# A Nanobody on a YfiR Family Protein: Mutations at the Interface

The target is a YfiR family protein from a Campylobacterota bacterium, and the sequence shown may be one domain of it. The surface covered by the binder, a nanobody, is built from helices and neighbouring strands. It is largely nonpolar, with lysines and arginines around the greasy area. Every structure here, and every change in binding, is computed by a model; nothing has been measured in a laboratory.

Target sequence: MRKILFSLILTVQVLAFDTPTAAKIFNKIFNEMSMQTPIRVYCINAKYQKVIQLAKDLKLEKNVTFADIVLVDALSEIPKGKHPIIFTTNLSVFRKNTHAIGAFYWEHGRPKIVFLQSRLQKHNITLSKSFQRYIVKELP

Starting nanobody: DVQLVESGGGLVQPGGSLRLSCAASESISDSDYMAWYRQGPGEQRELVAVILPFDFTTYADSVKGRFTISRDNAKNMVYLLMSNLRPEDTAVYYCNRPGEKPWGQGTQVTVSS

Backbone model:
């Protein structure tokens, strides 16, 4: 009997990885966006704040003015004033907000990573060569 | 549904090694979440190893340091390298995506002297 098995019992399509594993994943994603480390991430979502704090090259930024990127899981988490580009864990945010340049979301038990080409171009974001495969021309 | 076929099982002595293979009928991208499970006689199926986006991995405590999950997306293959095998590793091993059905036939691993 393992504490990991408790996580399996709670596995639904929308459940993310444990916090340390999620930290490695988001660390990788943001590093592939050609930003300088530490990458300053504004995020009000308590779960993802913990993820950012464990990530090697990310730093939680409490003042959106100084952030390089905003991480949101819901439309309500988007800062109301001026803010930098958004990366989201919510497909609806990706579809509805033109500052959401990319997303990491679950679809039928599969994790998906996407970036919208037009939004990358508009915001002058260059992805690494290995991440080019995640660029889409149209919203999913 | 994706078809997953396990192979590579067999009879092995304690301390031995085996490499299990899982062939997928369609592409398993590097963002996919793939896992190995096992079910011993009279036991419930348990999670053994998971390969995560960007080939990050996690393991059940009972197999850490002995088992290695990997994949080859070009070949649509997932692997489980098992080393320093113990009698308690005897089980039918299955690969799957978490939350997906149906299960394949599995591949039998028997660790016995």
């Amino acid at each position: 009997m393992r504490k990991i098995l408790f996580s399996l019992i709670l596995t639904v399509q929308v459940l993310a990885f444990d916090t340390p594993t999620a930290a490695k994943i988001f660390n990788k994603i943001f590093n592939e966006m050609s930003m300088q480390t530490p990458i300053r991430v504004y995020c009000i979502n308590a779960k993802y704040q913990k993820v950012i704090q464990l990530a090697k090259d990310l730093k939680l930024e409490k003042n959106v003015t100084f952030a390089d990127i905003v991480l949101v899981d819901a439309l309500s988490e988007i800062p109301k004033g001026k803010h930098p580009i958004i990366f989201t864990t919510n497909l609806s945010v990706f579809r509805k907000n033109t500052h959401a340049i990319g997303a990491f979301y679950w679809e039928h038990g599969r994790p998906k990573i996407v970036f919208l080409q037009s939004r990358l171009q508009k915001h002058n974001i260059t992805l690494s060569k290995s991440f080019q495969r995640y660029i889409v021309k149209e919203l999913p | 549904d994706v078809q997953l076929v396990e192979s590579g099982g067999g009879l092995v002595q304690p301390g031995g090694s085996l490499r299990l293979s899982c062939a997928a009928s369609e592409s398993i991208s590097d963002s996919d979440y793939m896992a190995w499970y096992r079910q011993g006689p009279g036991e419930q199926r348990e999670l053994v190893a998971v390969i995560l986006p960007f080939d990050f991995t996690t393991y059940a405590d009972s197999v850490k340091g002995r088992f290695t999950i990997s994949r080859d997306n070009a070949k649509n293959m997932v692997y489980l390298l098992m080393s320093n095998l113990r009698p308690e590793d005897t089980a039918v091993y299955y690969c799957n995506r978490p939350g997906e059905k149906p299960w394949g036939q599995g591949t039998q691993v028997t660790v016995s002297s």

Residues are numbered sequentially along each chain. In the starting model, binder Phe54 (CDR2) packs against target Lys28, Ile29, Ile113, Phe131 and Tyr134, and its neighbour Phe56 against target Lys24 and Ile25. Binder Leu52 meets target Phe17 and Thr21. In CDR1, Tyr33 lies on target Trp106 and Pro111, while Glu26 and Asp30 form salt bridges with target Arg110 and Arg133, respectively. Each design below is compared with the parent sequence, meaning the best design so far.

1. Once Tyr33→Pro (CDR1), Pro53→Ile and Thr58→Phe (both CDR2) are introduced, the nanobody is predicted to become a far tighter binder. Pro33 keeps the contact with target Pro111 but gives up Trp106. Ile53 exchanges Pro111 for target Ile25 and Ile113 while staying on Phe104, and Phe58 packs on target Thr21, where Thr58 had no steady contact. The gain may come from the added nonpolar surface in CDR2, though the three mutations are not separated. All three enter the parent sequence.

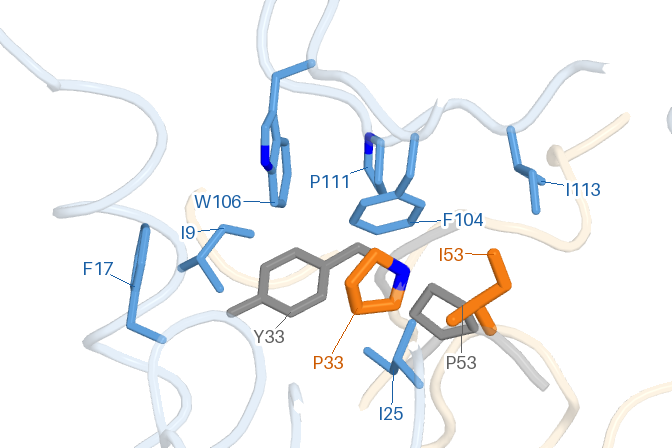
Close-up of Tyr33→Pro and Pro53→Ile near target Ile25, Phe104, Trp106, Pro111 and Ile113, with the old side chains gray, the new ones orange and the target's residues blue. The close-ups each come from a single predicted structure, whose polar contacts are dashed; the text goes by what most predictions agree on, which may be fewer bonds.

2. The Ser31→Leu (CDR1), Phe54→Trp (CDR2), Glu100→Tyr (CDR3) variant is set against the parent sequence, and its predicted binding is inferior. The Ser31 side chain hydrogen-bonds to the backbone of target Pro111; Leu31 packs on target Ile113 and Tyr134 instead. Trp54 keeps most of the Phe54 contacts and hydrogen-bonds to target Tyr134. Tyr100 loses the salt bridge of Glu100 with target Arg110, although binder Asp32 now forms one there. A likely cost is that leucine has no polar group with which to replace the serine's hydrogen bond. The parent sequence is unchanged.

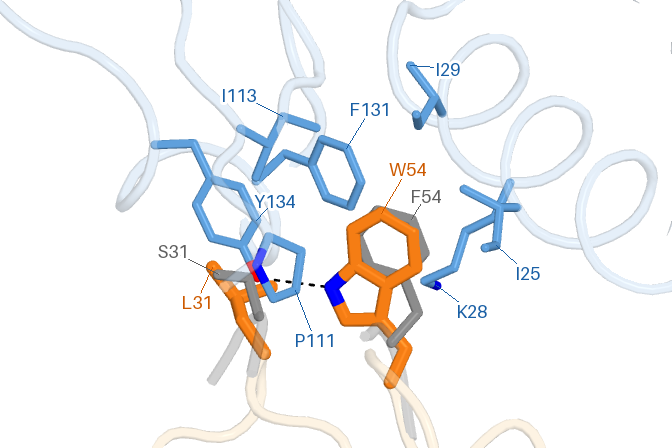
Close-up of Ser31→Leu and Phe54→Trp near target Ile29, Pro111, Ile113, Phe131 and Tyr134.

3. Following Asp32→Glu (CDR1) and Phe58→Trp (CDR2), binding to the target is predicted to be reduced. Asp32 makes only marginal contact with the target, whereas Glu32 forms a salt bridge with target Arg110. Trp58 leaves target Thr21 for Leu15. The pose shifts, and other contacts go: Asp30 with target Tyr134, Ser31 with the backbone of Pro111, and Ile53 with Phe104. The new salt bridge probably does not repay these losses. Neither mutation is kept.

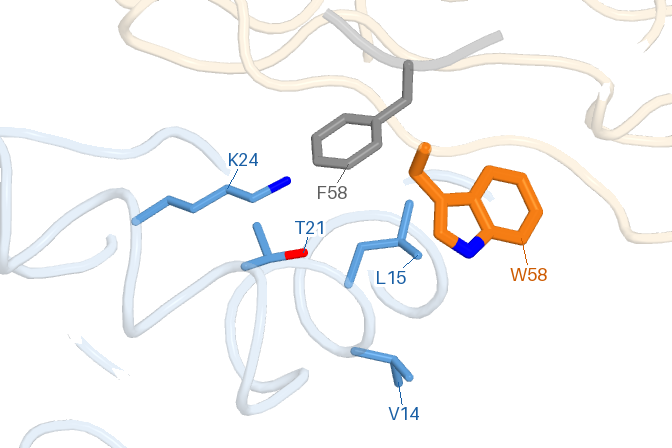
Close-up of Phe58→Trp near target Val14, Leu15, Thr21 and Lys24.

4. Once Ser31→Phe (CDR1) and Arg97→His (CDR3) are introduced, the nanobody is predicted to become a much weaker binder. Phe31 packs on target Lys112, Ile113 and Tyr134 but loses the hydrogen bond to the Pro111 backbone. Arg97 lies against target Arg110, a like charge; His97 still packs there and adds a hydrogen bond. Meanwhile binder Ile53 and Phe54 both lose target Ile113. Phenylalanine, like any purely hydrocarbon side chain, cannot make the serine's hydrogen bond, which may be part of the cost. The parent sequence stands.

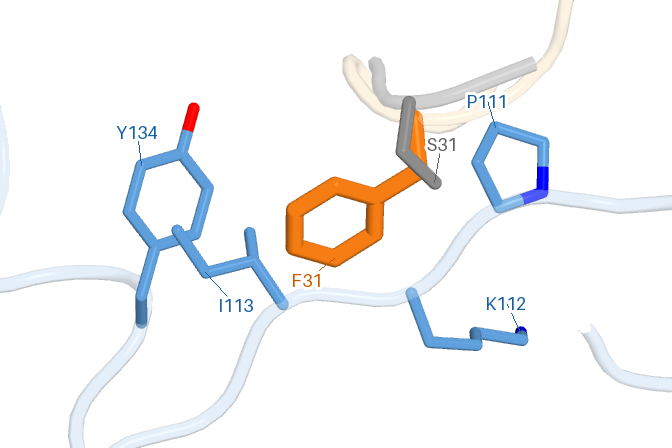
Close-up of Ser31→Phe near target Pro111, Lys112, Ile113 and Tyr134.

5. The variant with Ser31→Tyr (CDR1), Leu52→Tyr and Phe56→Leu (both CDR2) is set against the parent sequence, and its predicted binding is far inferior. Tyr31 hydrogen-bonds to the backbone of target Ile113 rather than Pro111, and packs on Lys112, Ile113 and Tyr134. Tyr52 reaches target Val12 and Phe17, where Leu52 had only grazed Thr21. Leu56 keeps Ile25 but loses target Lys24 and Lys28. Pro33 also comes away from target Pro111. The two bulkier tyrosines may push the loops out of place, but the mutations cannot be told apart. None is adopted.

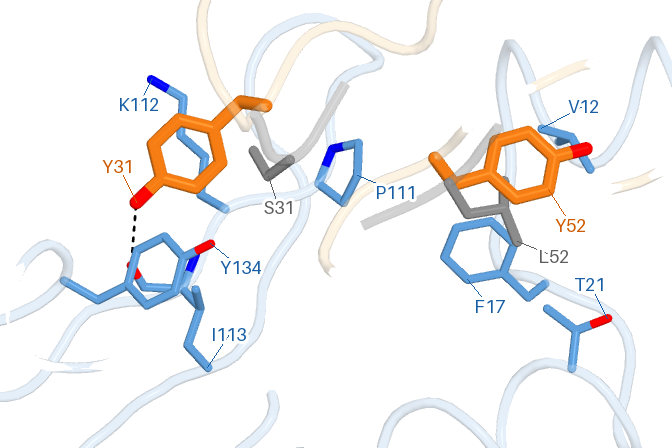
Close-up of Ser31→Tyr and Leu52→Tyr near target Val12, Phe17, Pro111, Ile113 and Tyr134.

6. Following Ser31→Thr (CDR1) and Phe58→Lys (CDR2), binding to the target is predicted to be enhanced. Thr31 keeps the side-chain hydrogen bond to the Pro111 backbone and also packs on target Tyr134. Lys58 stays on target Thr21 and forms a salt bridge with target Asp18, while Phe54 loses Ile113. Threonine keeps serine's hydroxyl and adds a methyl group, which may suit this spot; lysine's share is not isolated. Both mutations pass into the parent sequence.

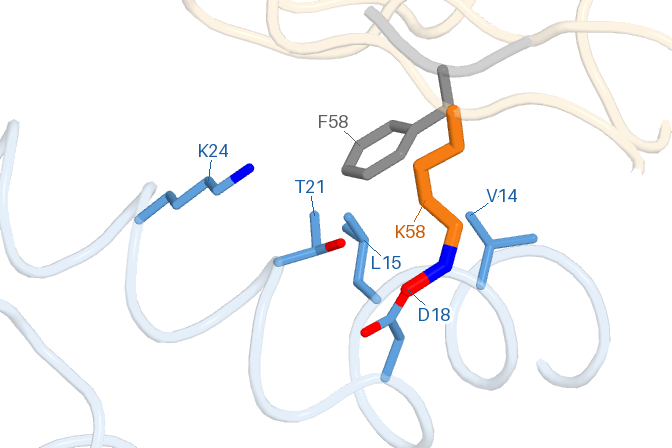
Close-up of Phe58→Lys near target Leu15, Asp18, Thr21 and Lys24.

7. Once Leu52→Met and Ile53→Tyr (both CDR2) are introduced, the nanobody is predicted to become a much weaker binder. Met52 moves from target Leu15 to Ala16. Tyr53 gives up Ile25 but stays on target Phe104, packs on Pro111, Lys112 and Ile113, and hydrogen-bonds to the backbones of Pro111 and Ile113. Thr31 then loses its own hydrogen bond to Pro111, and Asp30 loses one to target Tyr134. Tyrosine's larger side chain may displace its neighbours. The parent sequence keeps Leu52 and Ile53.

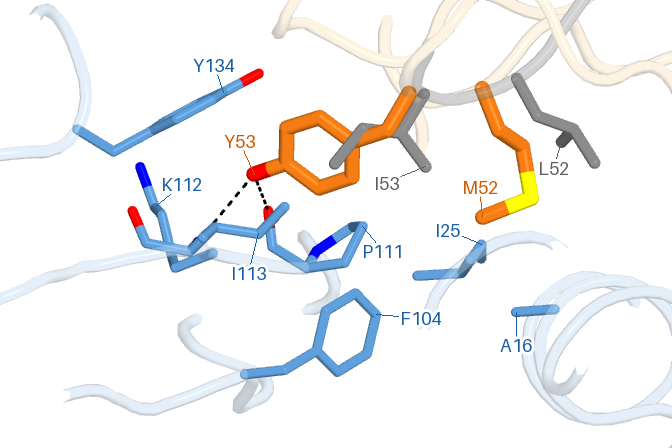
Close-up of Leu52→Met and Ile53→Tyr near target Ala16, Ile25, Phe104, Pro111 and Ile113.

8. The Phe54→Ile, Lys58→Asn variant, changed only in CDR2, is set against the parent sequence, and its predicted binding is far inferior. In the parent, Phe54 packs on target Ile25, Lys28, Ile29, Phe131 and Tyr134, and Lys58 holds its salt bridge with target Asp18. The variant's complex is modelled too uncertainly for new contacts to be read. Isoleucine lacks the broad aromatic ring, and that may matter at a contact this extensive. Phe54 and Lys58 remain.

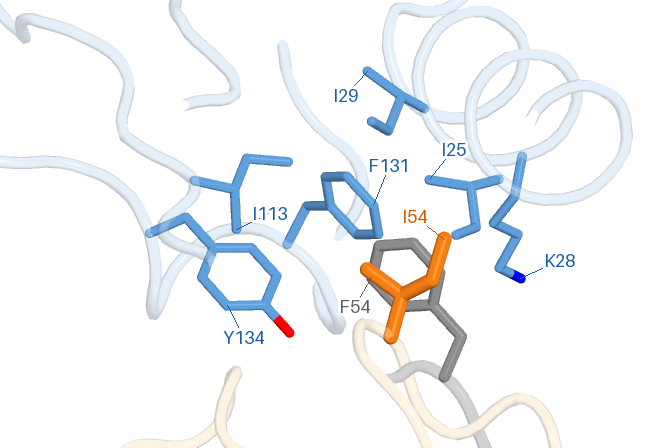
Close-up of Phe54→Ile near target Ile25, Lys28, Ile29, Phe131 and Tyr134.

9. Following Leu52→Trp (CDR2) and Gly99→Arg (CDR3), binding to the target is predicted to be strongly reduced. Trp52 leaves target Leu15 for Val14, Phe17 and Thr21. Gly99 had no steady contact; Arg99 packs on target Thr11 and hydrogen-bonds to the backbone of His108. Binder Pro33 gains target Leu15. On paper these are mostly gains, so the contacts do not explain the result. The parent sequence is retained.

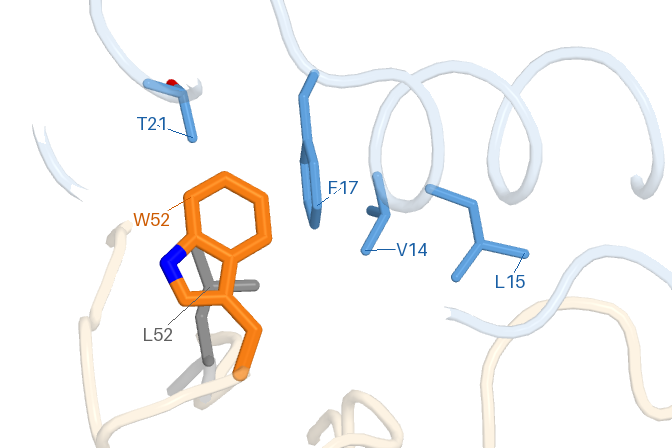
Close-up of Leu52→Trp near target Val14, Leu15, Phe17 and Thr21.

10. Once Leu52→Thr and Lys58→Glu (both CDR2) are introduced, the nanobody is predicted to become a weaker binder. Thr52 packs on target Phe17 instead of Leu15. Glu58 hydrogen-bonds to target Thr21, but it replaces the salt bridge with target Asp18 by a second negative charge close by. Repulsion between the two acids is a probable contributor. Neither mutation is carried on.

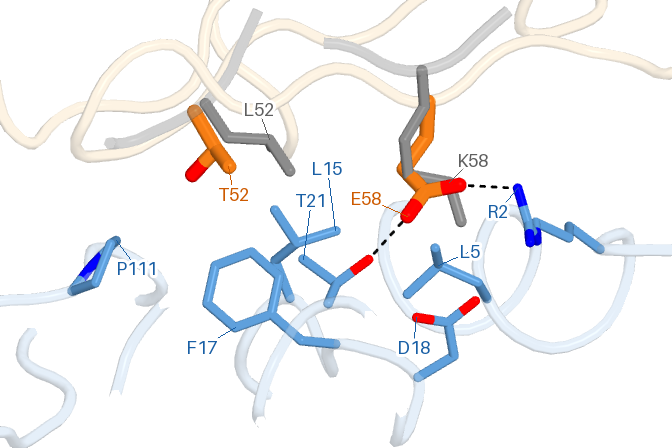
Close-up of Leu52→Thr and Lys58→Glu near target Leu5, Leu15, Phe17, Asp18 and Thr21.

11. The Pro33→Ile (CDR1), Phe54→Tyr (CDR2) variant is set against the parent sequence, and its predicted binding is far inferior. Ile33 stays on target Pro111 and adds Val12 and Trp106. Tyr54 keeps Lys28, Ile29 and Phe131 and touches Ile113, but loses target Ile25 and Tyr134. Thr31 also drops its hydrogen bond to the Pro111 backbone. Tyrosine brings a polar hydroxyl into a mostly nonpolar contact, which may be unfavourable. Pro33 and Phe54 stay in place.

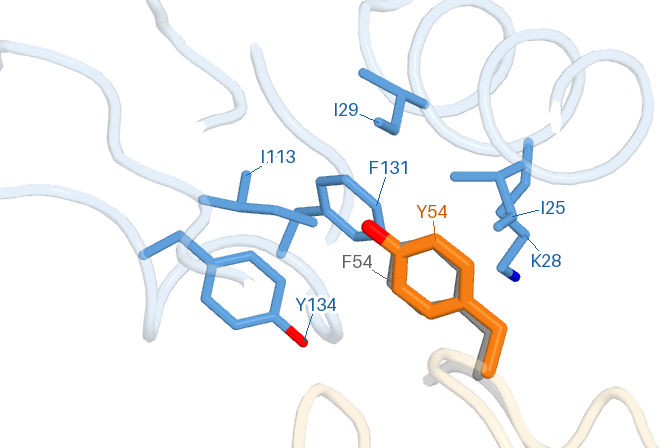
Close-up of Phe54→Tyr near target Ile25, Lys28, Ile29, Phe131 and Tyr134.

12. Following Lys58→Asn (CDR2) and Glu100→Gly (CDR3), binding to the target is predicted to be reduced. Lys58 pairs with target Asp18 and Glu100 with target Arg110; neither Asn58 nor Gly100 makes a steady contact. Losing two salt bridges together, with no new packing in return, is a plausible cause. The parent sequence keeps both charged residues.

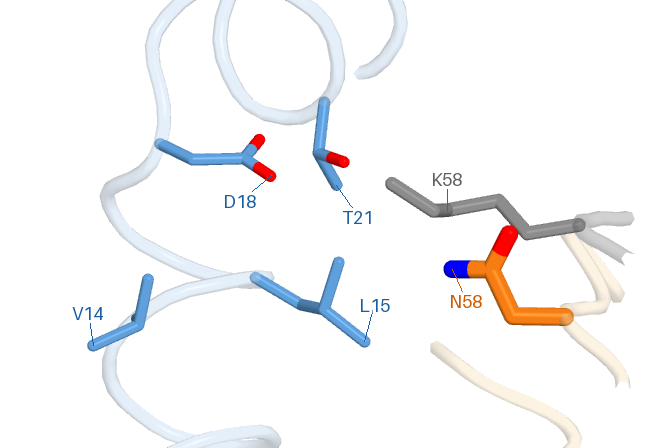
Close-up of Lys58→Asn near target Val14, Leu15, Asp18 and Thr21.

13. Once Leu52→Lys, Ile53→Arg and Lys58→Tyr (all CDR2) are introduced, the nanobody is predicted to become a much weaker binder. In the parent, Leu52 packs on target Leu15, Ile53 on Ile25 and Phe104, and Lys58 pairs with Asp18. No trustworthy placement of the variant emerges, so its contacts are unknown. Lysine and arginine would bring charge to places where nonpolar side chains had met nonpolar partners, a likely penalty. All three mutations are dropped.

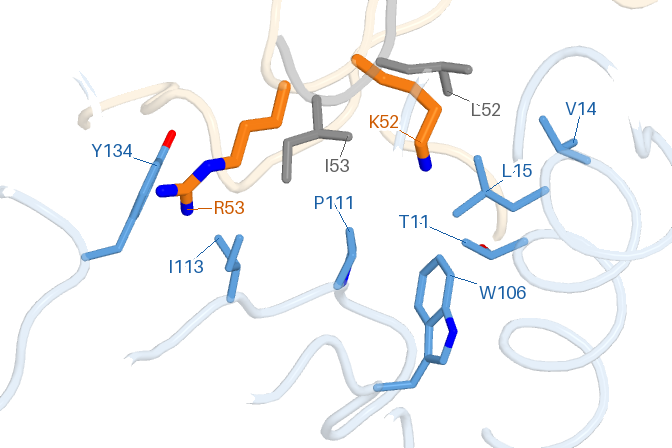
Close-up of Leu52→Lys and Ile53→Arg, with the variant laid onto the earlier design's pose, near target Leu15, Trp106, Pro111 and Ile113.

14. The Leu52→Ile, Lys58→Phe variant, again within CDR2, is set against the parent sequence, and its predicted binding is superior. Ile52 packs on target Phe17 rather than Leu15. Phe58 gives up the salt bridge with target Asp18 but packs on Leu5 as well as Thr21. In CDR3, the backbone of Pro98 gains a hydrogen bond to target Arg110, and Glu100 packs on the same arginine. Nonpolar packing may outweigh the lost charge pair here, though the two mutations are not separated. Both join the parent sequence.

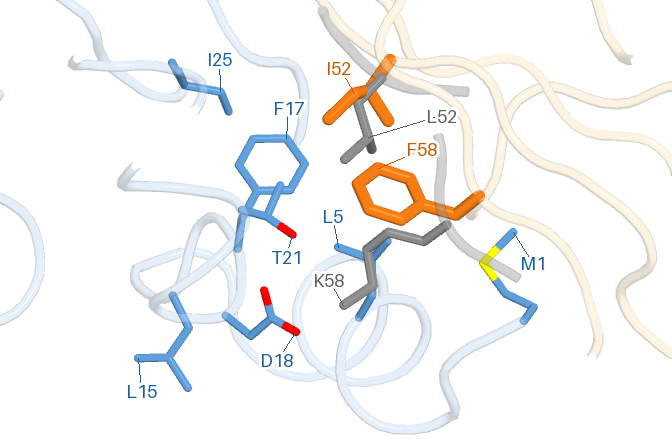
Close-up of Leu52→Ile and Lys58→Phe near target Leu5, Leu15, Phe17, Asp18 and Thr21.

15. Following Pro33→Trp (CDR1), Ile52→Leu and Phe58→Asn (both CDR2), binding to the target is predicted to be strongly reduced. Trp33 keeps target Pro111 and adds Ala16 and Trp106. Leu52 loses Phe17 and only brushes Thr21. Asn58 hydrogen-bonds to target Asp18 and Thr21 but no longer packs on Leu5, and the Pro98 backbone loses Arg110. Small, polar asparagine cannot replace phenylalanine's nonpolar surface, which may contribute. The parent sequence is unaltered.

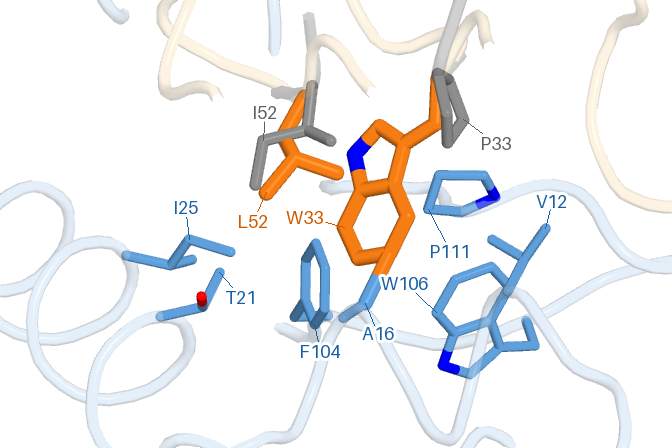
Close-up of Pro33→Trp and Ile52→Leu near target Ala16, Thr21, Trp106 and Pro111.

16. Once Ile52→Glu (CDR2) and Arg97→Gly (CDR3) are introduced, the nanobody is predicted to become a much weaker binder. Glu52 still packs on target Phe17 and touches Thr21. Gly97 makes no steady contact where Arg97 had packed on target Arg110. Around that arginine, Asp32 gains a salt bridge while Glu100 loses its own. A charged group set against nonpolar Phe17 is a likely drawback. Ile52 and Arg97 are kept.

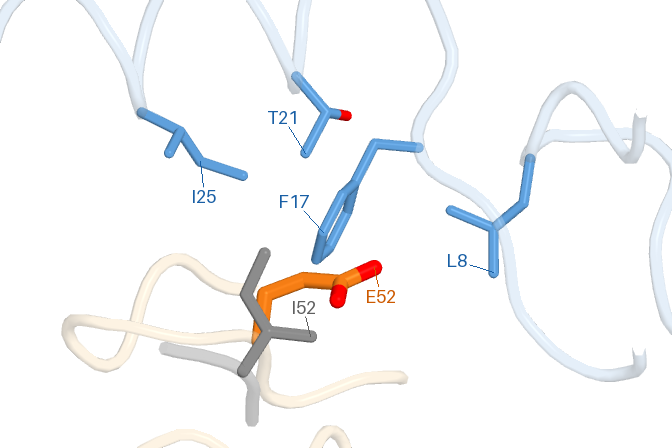
Close-up of Ile52→Glu near target Leu8, Phe17, Thr21 and Ile25.

17. The variant with Phe56→Asp, Phe58→Gln (both CDR2) and Gly99→Val (CDR3) is set against the parent sequence, and its predicted binding is far inferior. Asp56 forms a salt bridge with target Lys24 but loses the packing on Ile25. Gln58 scarcely meets Thr21 and no longer reaches Leu5, while Val99 makes only marginal contacts. One new charge pair probably does not repay the loss of two aromatic side chains. No mutation is taken up.

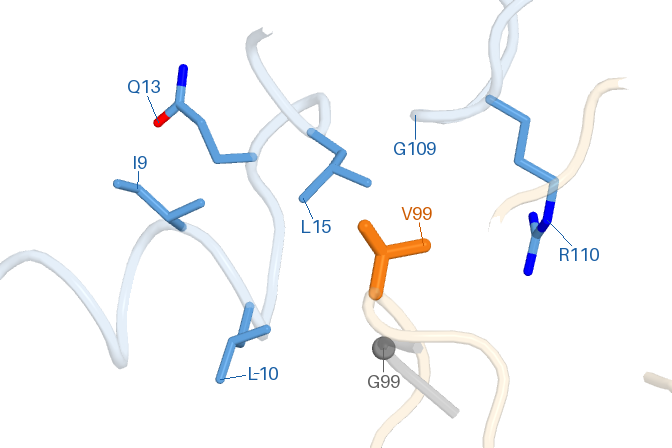
Close-up of Gly99→Val near target Ile9, Leu10, Gln13, Gly109 and Arg110.

18. Following Tyr59→Phe (CDR2) and Pro98→Gln (CDR3), binding to the target is predicted to be essentially unaltered. Tyr59 had only a marginal contact with target Arg2, and Phe59 has none that is steady. Pro98 packs on target Ile9 and hydrogen-bonds to Arg110 through its backbone; the Gln98 side chain hydrogen-bonds to the backbone of Gly109 instead. One hydrogen bond replacing another may explain the near balance. The parent sequence is left as it was.

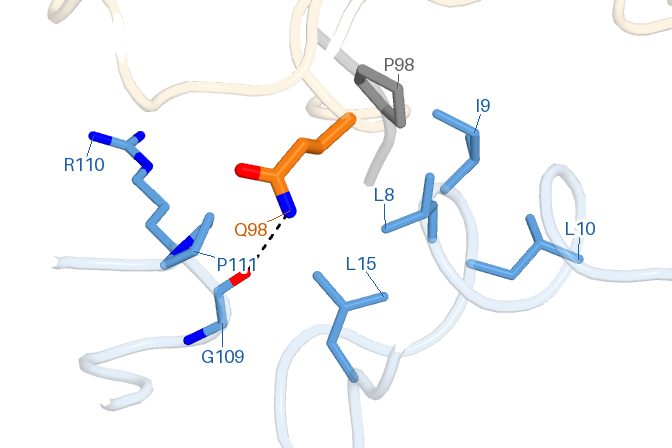
Close-up of Pro98→Gln near target Ile9, Gly109, Arg110 and Pro111.

The best design is therefore the fourteenth, with Thr31, Pro33, Ile52, Ile53 and Phe58 in place of the starting residues. It is predicted to bind far better than the starting nanobody, in a confidently modelled pose.

Final nanobody: DVQLVESGGGLVQPGGSLRLSCAASESISDTDPMAWYRQGPGEQRELVAVIIIFDFTFYADSVKGRFTISRDNAKNMVYLLMSNLRPEDTAVYYCNRPGEKPWGQGTQVTVSS

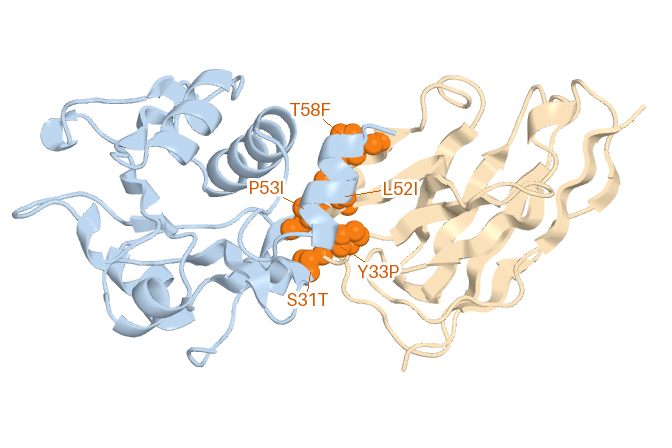
The whole final complex, with the target pale blue, the binder pale orange and the side chains that differ from the start shown as orange spheres.

## What this target wants from a binder

Every design changes more than one residue, so these lessons are what the predictions favor, not proven rules.

CDR2 carries the nonpolar core. Position 54 favors phenylalanine, set among target Ile25, Lys28, Ile29, Phe131 and Tyr134; tryptophan, tyrosine and isoleucine all appear only in designs that are predicted to do worse. Phenylalanine is also favored at 56, over leucine or aspartate. Positions 52 and 53 favor isoleucine, facing Phe17 and Ile25 with Phe104, respectively; charged or larger aromatic replacements there accompany predicted losses. Position 58 has two workable answers, lysine paired with Asp18 or phenylalanine packed on Leu5 and Thr21, while asparagine, glutamine and glutamate fare poorly in the predictions.

In CDR1, position 31 favors a small side chain with a hydroxyl that reaches the Pro111 backbone; leucine, phenylalanine and tyrosine do not serve. Proline is favored at 33, over isoleucine or tryptophan. Asp30, never varied, pairs with target Arg133.

In CDR3, an acid at 100 suits target Arg110, and the designs carrying either uncharged replacement are predicted to bind less well. Arg97 is best left alone, although its like charge near Arg110 makes the reason unclear. Position 98 seems more tolerant.

What to avoid, then, is charge against the nonpolar patch, an acid beside Asp18, and bulk at position 31. New contacts alone are a poor guide: several designs gain them and are still predicted to bind less well.